The target is a DUF2508 family protein from Cohnella, or possibly one domain of it. Its sequence is: MHSLLAALIAKREQEIAEIEQMVERYERRRSLEEQAYRSMSAFRRMLSGKKPDHHLALEYIHYVKRPLEKARTLRLEVSNYQAMFSGSVPAEIPDHLDG

The site is mostly helical and runs from Phe43 to Glu69 of the target, with a loop from Gly49 to Pro52. The binder is a 94-residue, three-helix minibinder, which starts as: DEDEEEEEEIIEELYQIFLAGLKKQIIRSLNYIPLIKKMIKEEINEEDPDEEEIEELEGLLEKEGKYIFKLKKMYRKFSPKGGLELFKKVIKAL

All structures and outcomes here are computed predictions, not experimental measurements. Each step mutates the parent sequence, meaning the best binder so far, and is compared with it.

## Step 1: L14M, E42K, E64R

In the binder, Leu14 rests on target Phe43 and Leu47, Glu42 forms a salt bridge with target Arg66, and Glu64 hydrogen-bonds to target His54 and His55. For this variant, we'd expect binding to be far weaker than the parent's. No reliable pose emerges. Both charge reversals are plausible causes, especially a lysine facing target Arg66.

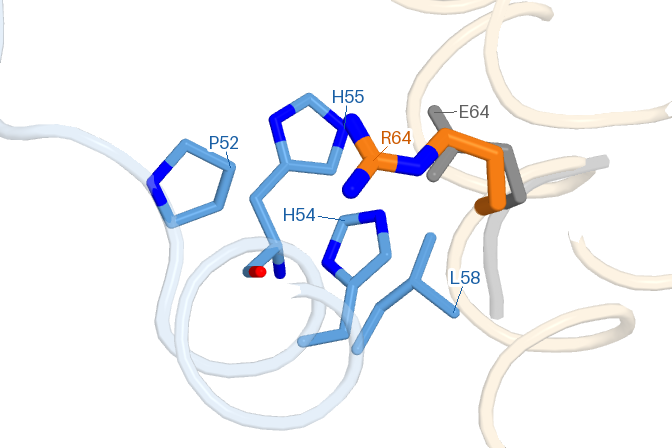
E64R near target Pro52, His54, His55 and Leu58, overlaid on the parent's pose, with the old side chain gray, the new one orange and target residues blue. Throughout, dashed lines are the polar contacts of just the one model drawn; the text follows the consensus of the predictions, so the two can differ.

## Step 2: Y32S, E56M, L60S

Tyr32 lies against target His55 and Leu58 and hydrogen-bonds to Glu59. Glu56 touches target Ile61, and Leu60 covers target His54, Ala57 and Leu58. Against the parent, predicted binding is weaker. Ser32 makes no lasting contact and Ser60 reaches only target Leu58. Met56 adds target Ala57, but probably cannot make up for the lost nonpolar packing.

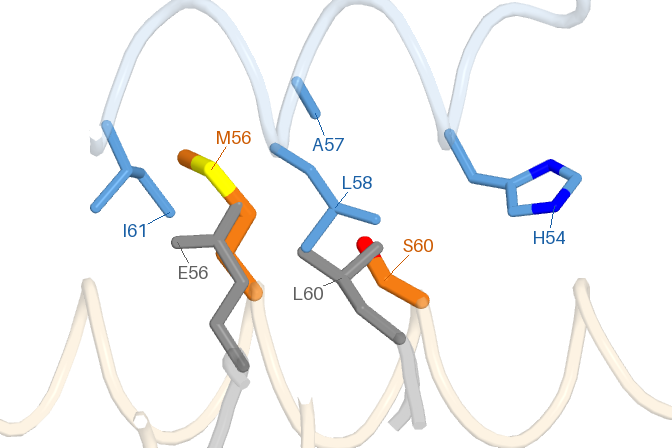
L60S and E56M beside target His54, Ala57, Leu58 and Ile61.

## Step 3: L14I, L60K, K63N

Leu14 contacts target Phe43 and Leu47, Leu60 sits over target Ala57 and Leu58, and Lys63 leans on target His54. The predicted outcome is a large loss of affinity. The binder has no convincing placement. A charge at position 60, facing a largely nonpolar patch, is a likely problem, though the mutations cannot be separated.

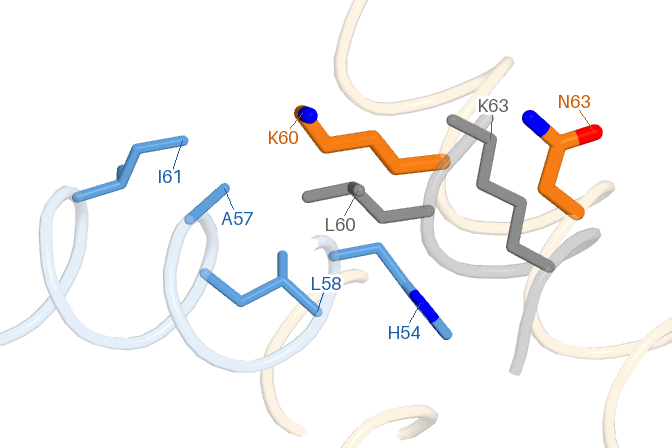
L60K and K63N with target His54, Ala57, Leu58 and Ile61.

## Step 4: I36L, M39F, K63L

Ile36 touches target Leu58, and Lys63 target His54. Met39 nestles among target Leu58, Ile61, His62 and Arg66. What follows for modelled binding is severe impairment. The new side chains keep these partners, but binder Asp50 loses its salt bridge to target Lys65, and binder Glu53 leaves target Ile61. A rigid ring at position 39 may fit less well than flexible methionine.

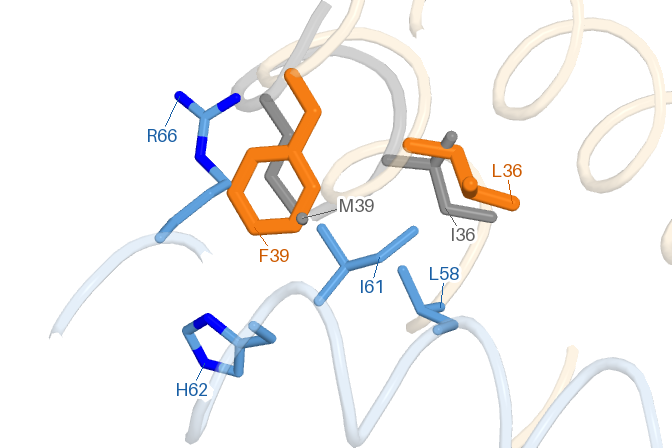
M39F and I36L among target Leu58, Ile61, His62 and Arg66.

## Step 5: R28Y, E53N, K63E

Arg28 sits near the like charge of target Lys51, and Lys63 touches target His54. Glu53 rests on target Ile61 and forms salt bridges with Lys65 and Arg66. We'd expect this variant to bind more weakly than the parent. Tyr28 finds no stable partner, Glu63 stays on target His54, and Asn53 only hydrogen-bonds to target Lys65. That lysine also trades binder Asp50 for Glu56. Losing the acid at position 53 probably outweighs any relief from repulsion.

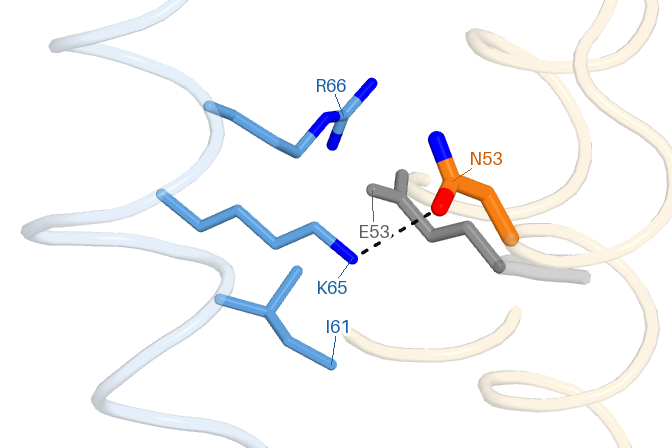
E53N with target Ile61, Lys65 and Arg66.

## Step 6: E42T, E53D, E64R

Glu42 and Glu53 both pair with target Arg66, while Glu64 bonds to target His54 and His55. Relative to the parent, computed binding is much weaker, with no dependable pose. Threonine removes a charge and aspartate shortens the reach of another. E64R also appeared in step 1, so suspicion falls on it too.

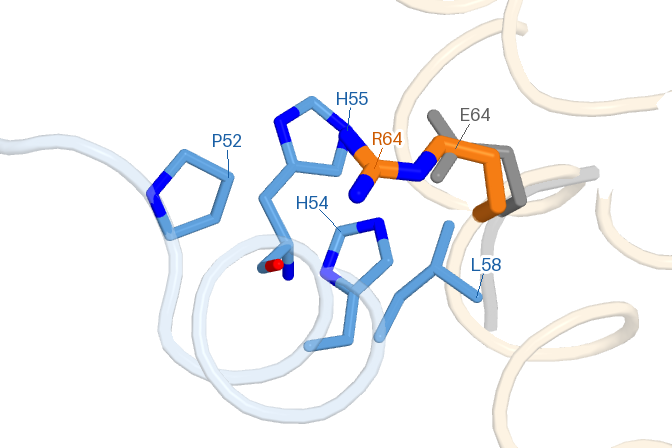
E64R overlaid on the parent's pose, near target Pro52, His54, His55 and Leu58.

## Step 7: K63L, E64N, Y67W

Lys63 touches target His54, Glu64 bonds to both His54 and His55, and Tyr67 lies against those histidines and target Pro52. The prediction is essentially no change in affinity, and the parent stays. Leu63 remains on target His54, Asn64 keeps a hydrogen bond to His55, and Trp67 covers Pro52 and His54. Position 64 apparently needs no charge, and K63L alone is unlikely to explain step 4.

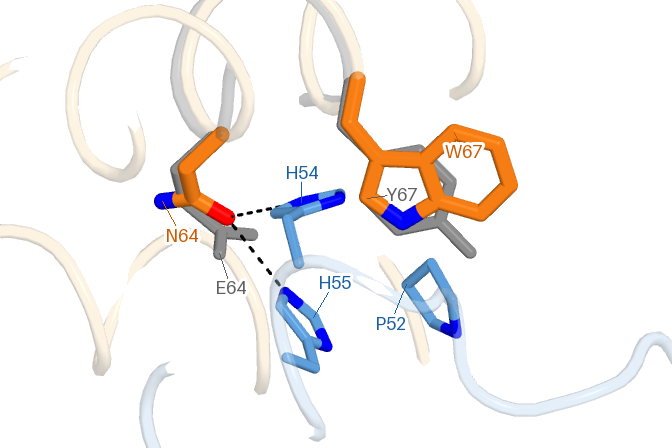
Y67W and E64N beside target Pro52, His54 and His55.

## Step 8: Y32N, E56R, L94I

Tyr32 meets target His55, Leu58 and Glu59, Glu56 touches target Ile61, and Leu94 touches target Met46. The modelled consequence for binding is no net effect, so the parent is kept. Asn32 retains only target Leu58, Ile94 stays on Met46, and Arg56 stays on Ile61 while approaching the like charge of Lys65. The contacts do not explain this tolerance, but it suggests that Tyr32 is replaceable.

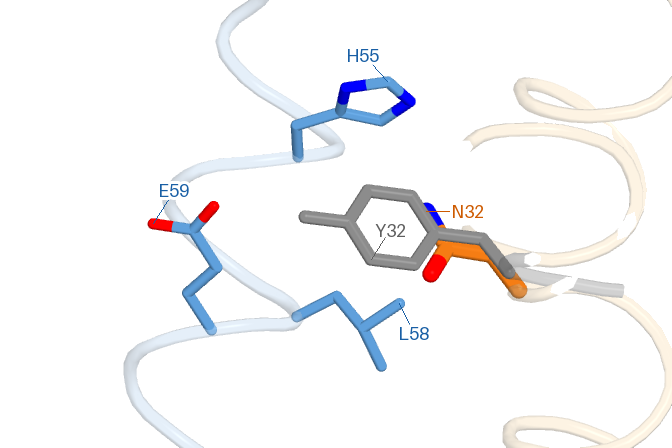
Y32N with target His55, Leu58 and Glu59.

## Step 9: M39A, D50Y, E64G

Met39 fills the space among target Leu58, Ile61, His62 and Arg66. Asp50 pairs with target Lys65, and Glu64 bonds to target His54 and His55. We'd expect binding far below the parent's. The pose becomes uncertain, plausibly because packing, a salt bridge and hydrogen bonds are all removed at once.

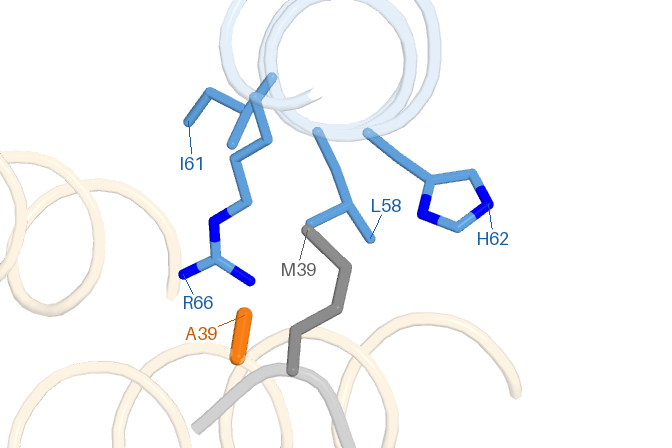
M39A with target Leu58, Ile61, His62 and Arg66.

## Step 10: L14V, E42D, Y67K

Leu14 touches target Phe43 and Leu47, Glu42 pairs with target Arg66, and Tyr67 covers target Pro52, His54 and His55. Compared with the parent, predicted binding is far weaker. No trustworthy complex forms. Lysine lacks a flat face for the proline and histidine rings, and aspartate may fall short of target Arg66; either could contribute.

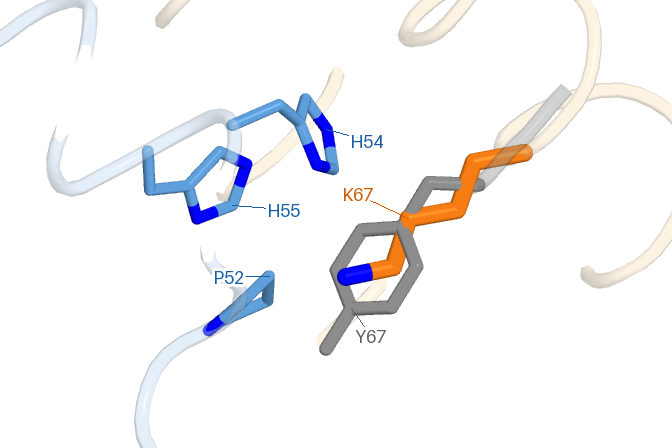
Y67K near target Pro52, His54 and His55.

## Step 11: I17T, G21N, L60I

Ile17 and Gly21 have no persistent contact with the target, while Leu60 covers target His54, Ala57 and Leu58. The predicted outcome is a gain of affinity, and this variant becomes the parent sequence. Thr17 still has no partner, Asn21 grazes target Ser48, and Ile60 keeps leucine's partners. A subtly better fit at position 60 or the new polar group at 21 may help, but neither is tested alone.

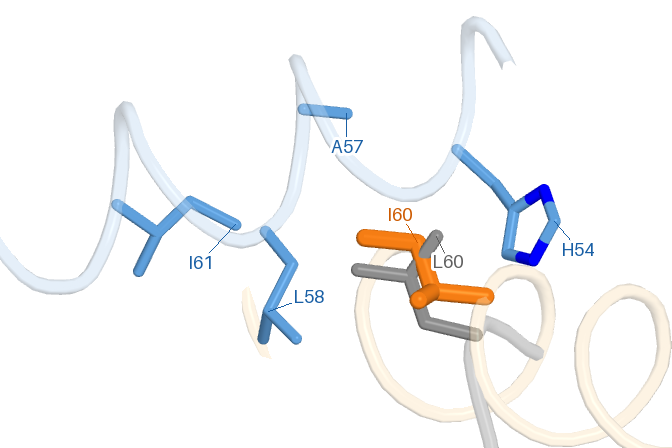
L60I against target His54, Ala57, Leu58 and Ile61.

## Step 12: E2P, E56Q, I91A

Glu2 makes no regular contact, Glu56 touches target Ile61, and Ile91 touches target Phe43. Computed binding shows no net effect, and the parent is unchanged. Pro2 remains unengaged, Gln56 and Ala91 keep the old partners, and binder Asn21 hydrogen-bonds to the backbone of target Leu47. As in step 8, the acid at position 56 looks dispensable.

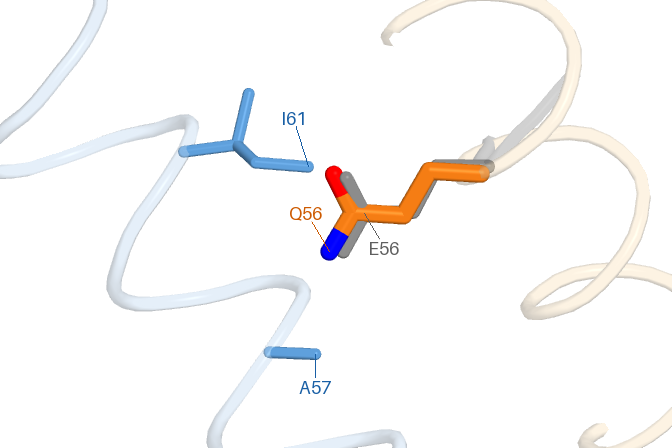
E56Q beside target Ala57 and Ile61.

## Step 13: E53M, I60Y, F87Y

Glu53 pairs with target Lys65 and Arg66, Ile60 covers target His54, Ala57 and Leu58, and Phe87 rests on target Leu47. For this variant, we'd expect much weaker binding than the parent's. Both tyrosines keep the old partners, but Met53 can only lie against the basic residues. The bonds from binder Ser29 to target His55 and from binder Asp50 to target Lys65 also vanish. Lost charge pairing and extra bulk at position 60 are both likely costs.

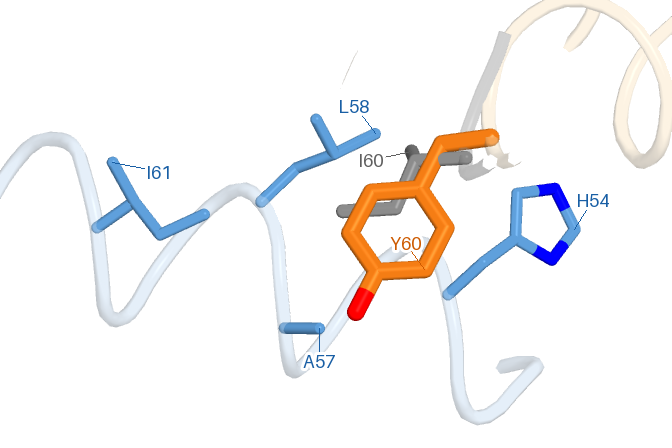
I60Y against target His54, Ala57, Leu58 and Ile61.

## Step 14: N21F, M39G, K63F

Asn21 brushes target Ser48, Met39 packs among target Leu58, Ile61, His62 and Arg66, and Lys63 touches target His54. Against the parent, modelled binding is far weaker. Phe21 lies on target Ser48 and Phe63 on His54, but Gly39 keeps only a backbone hydrogen bond to target Arg66. Binder Ile60 loses target Leu58, and binder Gln25 loses its bond to the target Ser48 backbone. Glycine probably leaves a hole and destabilizes its helix.

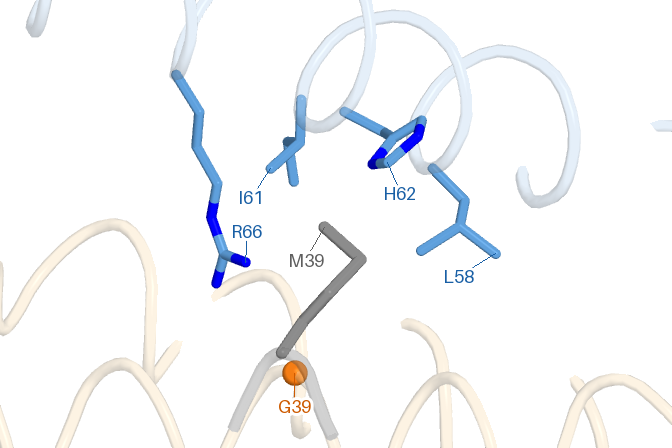
M39G with target Leu58, Ile61, His62 and Arg66.

## Step 15: Y32H, E53Y, L57W

Tyr32 meets target His55, Leu58 and Glu59, Glu53 pairs with target Lys65 and Arg66, and Leu57 touches target Ile61. The prediction is a loss of affinity. His32 hydrogen-bonds to target His55 rather than Glu59, Tyr53 forms no salt bridges, and Trp57 extends onto target Leu58. Binder Met39 loses target Leu58, Ile61 and His62, suggesting that the larger rings crowd it out.

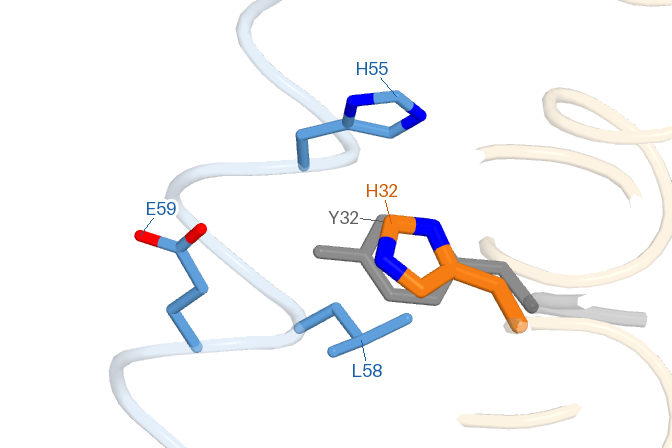
Y32H beside target His55, Leu58 and Glu59.

## Step 16: L14G, F18Y, E64N

Leu14 touches target Phe43 and Leu47, Phe18 rests on that same leucine, and Glu64 bonds to target His54 and His55. What follows for predicted binding is enhancement, making this the new parent sequence. Gly14 only skims target Leu47, Tyr18 stays on it, and Asn64 bonds to both histidines. Binder Asn21 gains a hydrogen bond to the target Leu47 backbone, and binder Tyr32 now also packs against target Glu59. Removing bulk at position 14 may let the helix settle, though no mutation can be credited alone.

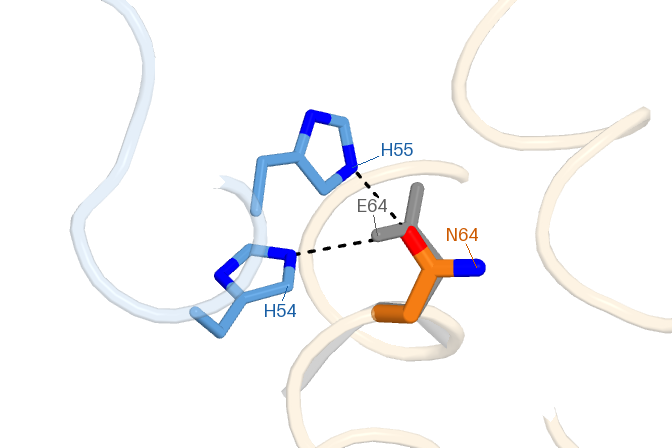
E64N with target His54 and His55.

## Step 17: I36F, Y67F, I91V

Ile36 touches target Leu58, Tyr67 covers target Pro52, His54 and His55, and Ile91 contacts target Phe43 and Met46. We'd expect weaker binding than the parent's. Both phenylalanines keep the old partners, while Val91 loses target Met46 and binder Gln25 loses its bond to target Ser48. Since alanine was tolerated at position 91, crowding at 36 or the missing hydroxyl at 67 seems likelier, but the contacts do not settle it.

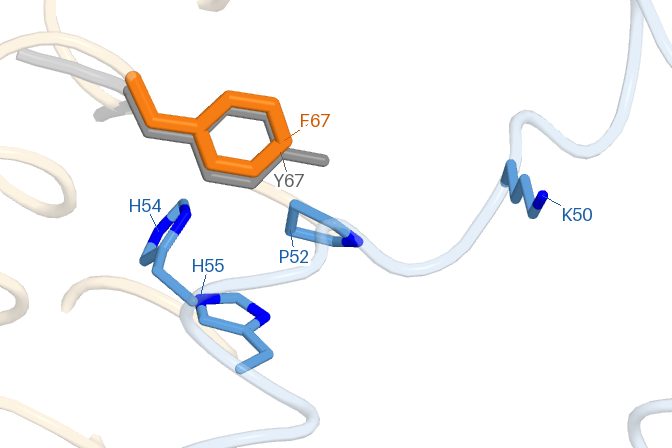
Y67F near target Lys50, Pro52, His54 and His55.

## What the predictions favor

The best design comes from step 16 and carries L14G, I17T, F18Y, G21N, L60I and E64N. It is predicted to bind better than the start, with a confidently modelled interface. Its sequence is: DEDEEEEEEIIEEGYQTYLANLKKQIIRSLNYIPLIKKMIKEEINEEDPDEEEIEELEGILEKNGKYIFKLKKMYRKFSPKGGLELFKKVIKAL

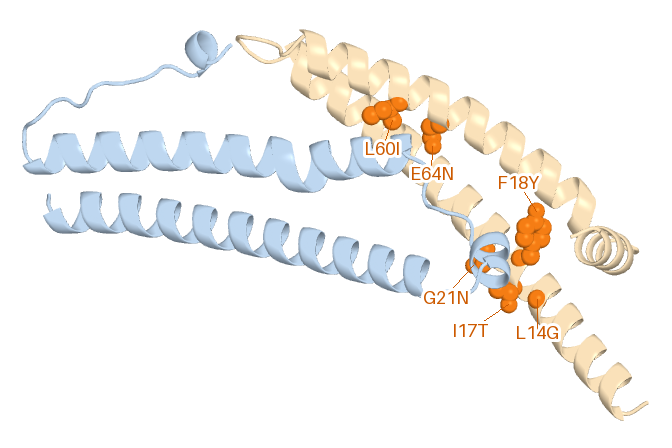
The final complex, with the target pale blue, the binder pale orange and side chains that differ from the start shown as orange spheres.

Because mutations come in groups, these preferences are inferences. Over the target's Ala57, Leu58 and Ile61, the predictions favor medium-sized nonpolar side chains: binder Ile36, Met39, Leu57 and Ile60. Every variant with an aromatic ring at one of these positions fares worse, as does every one that shrinks position 39 or puts serine or lysine at 60.

Target Lys65 and Arg66 favor acids, supplied by binder Glu42, Glu43, Asp50 and Glu53. All variants altering position 42 or 53 lose predicted affinity, even those with aspartate. Target His54 and His55 suit a hydrogen-bonding asparagine or glutamate at binder position 64, rather than arginine or glycine, and tyrosine or tryptophan at 67.

Around target Phe43, Met46 and Leu47, binder Tyr18, Phe87, Ile91 and Leu94 provide packing, while Asn21 and Gln25 bond to the nearby target backbone. Binder positions 14, 32, 56, 63 and 91 each accept at least one substitution. The predictions favor exploring there while preserving the nonpolar center and its flanking polar contacts.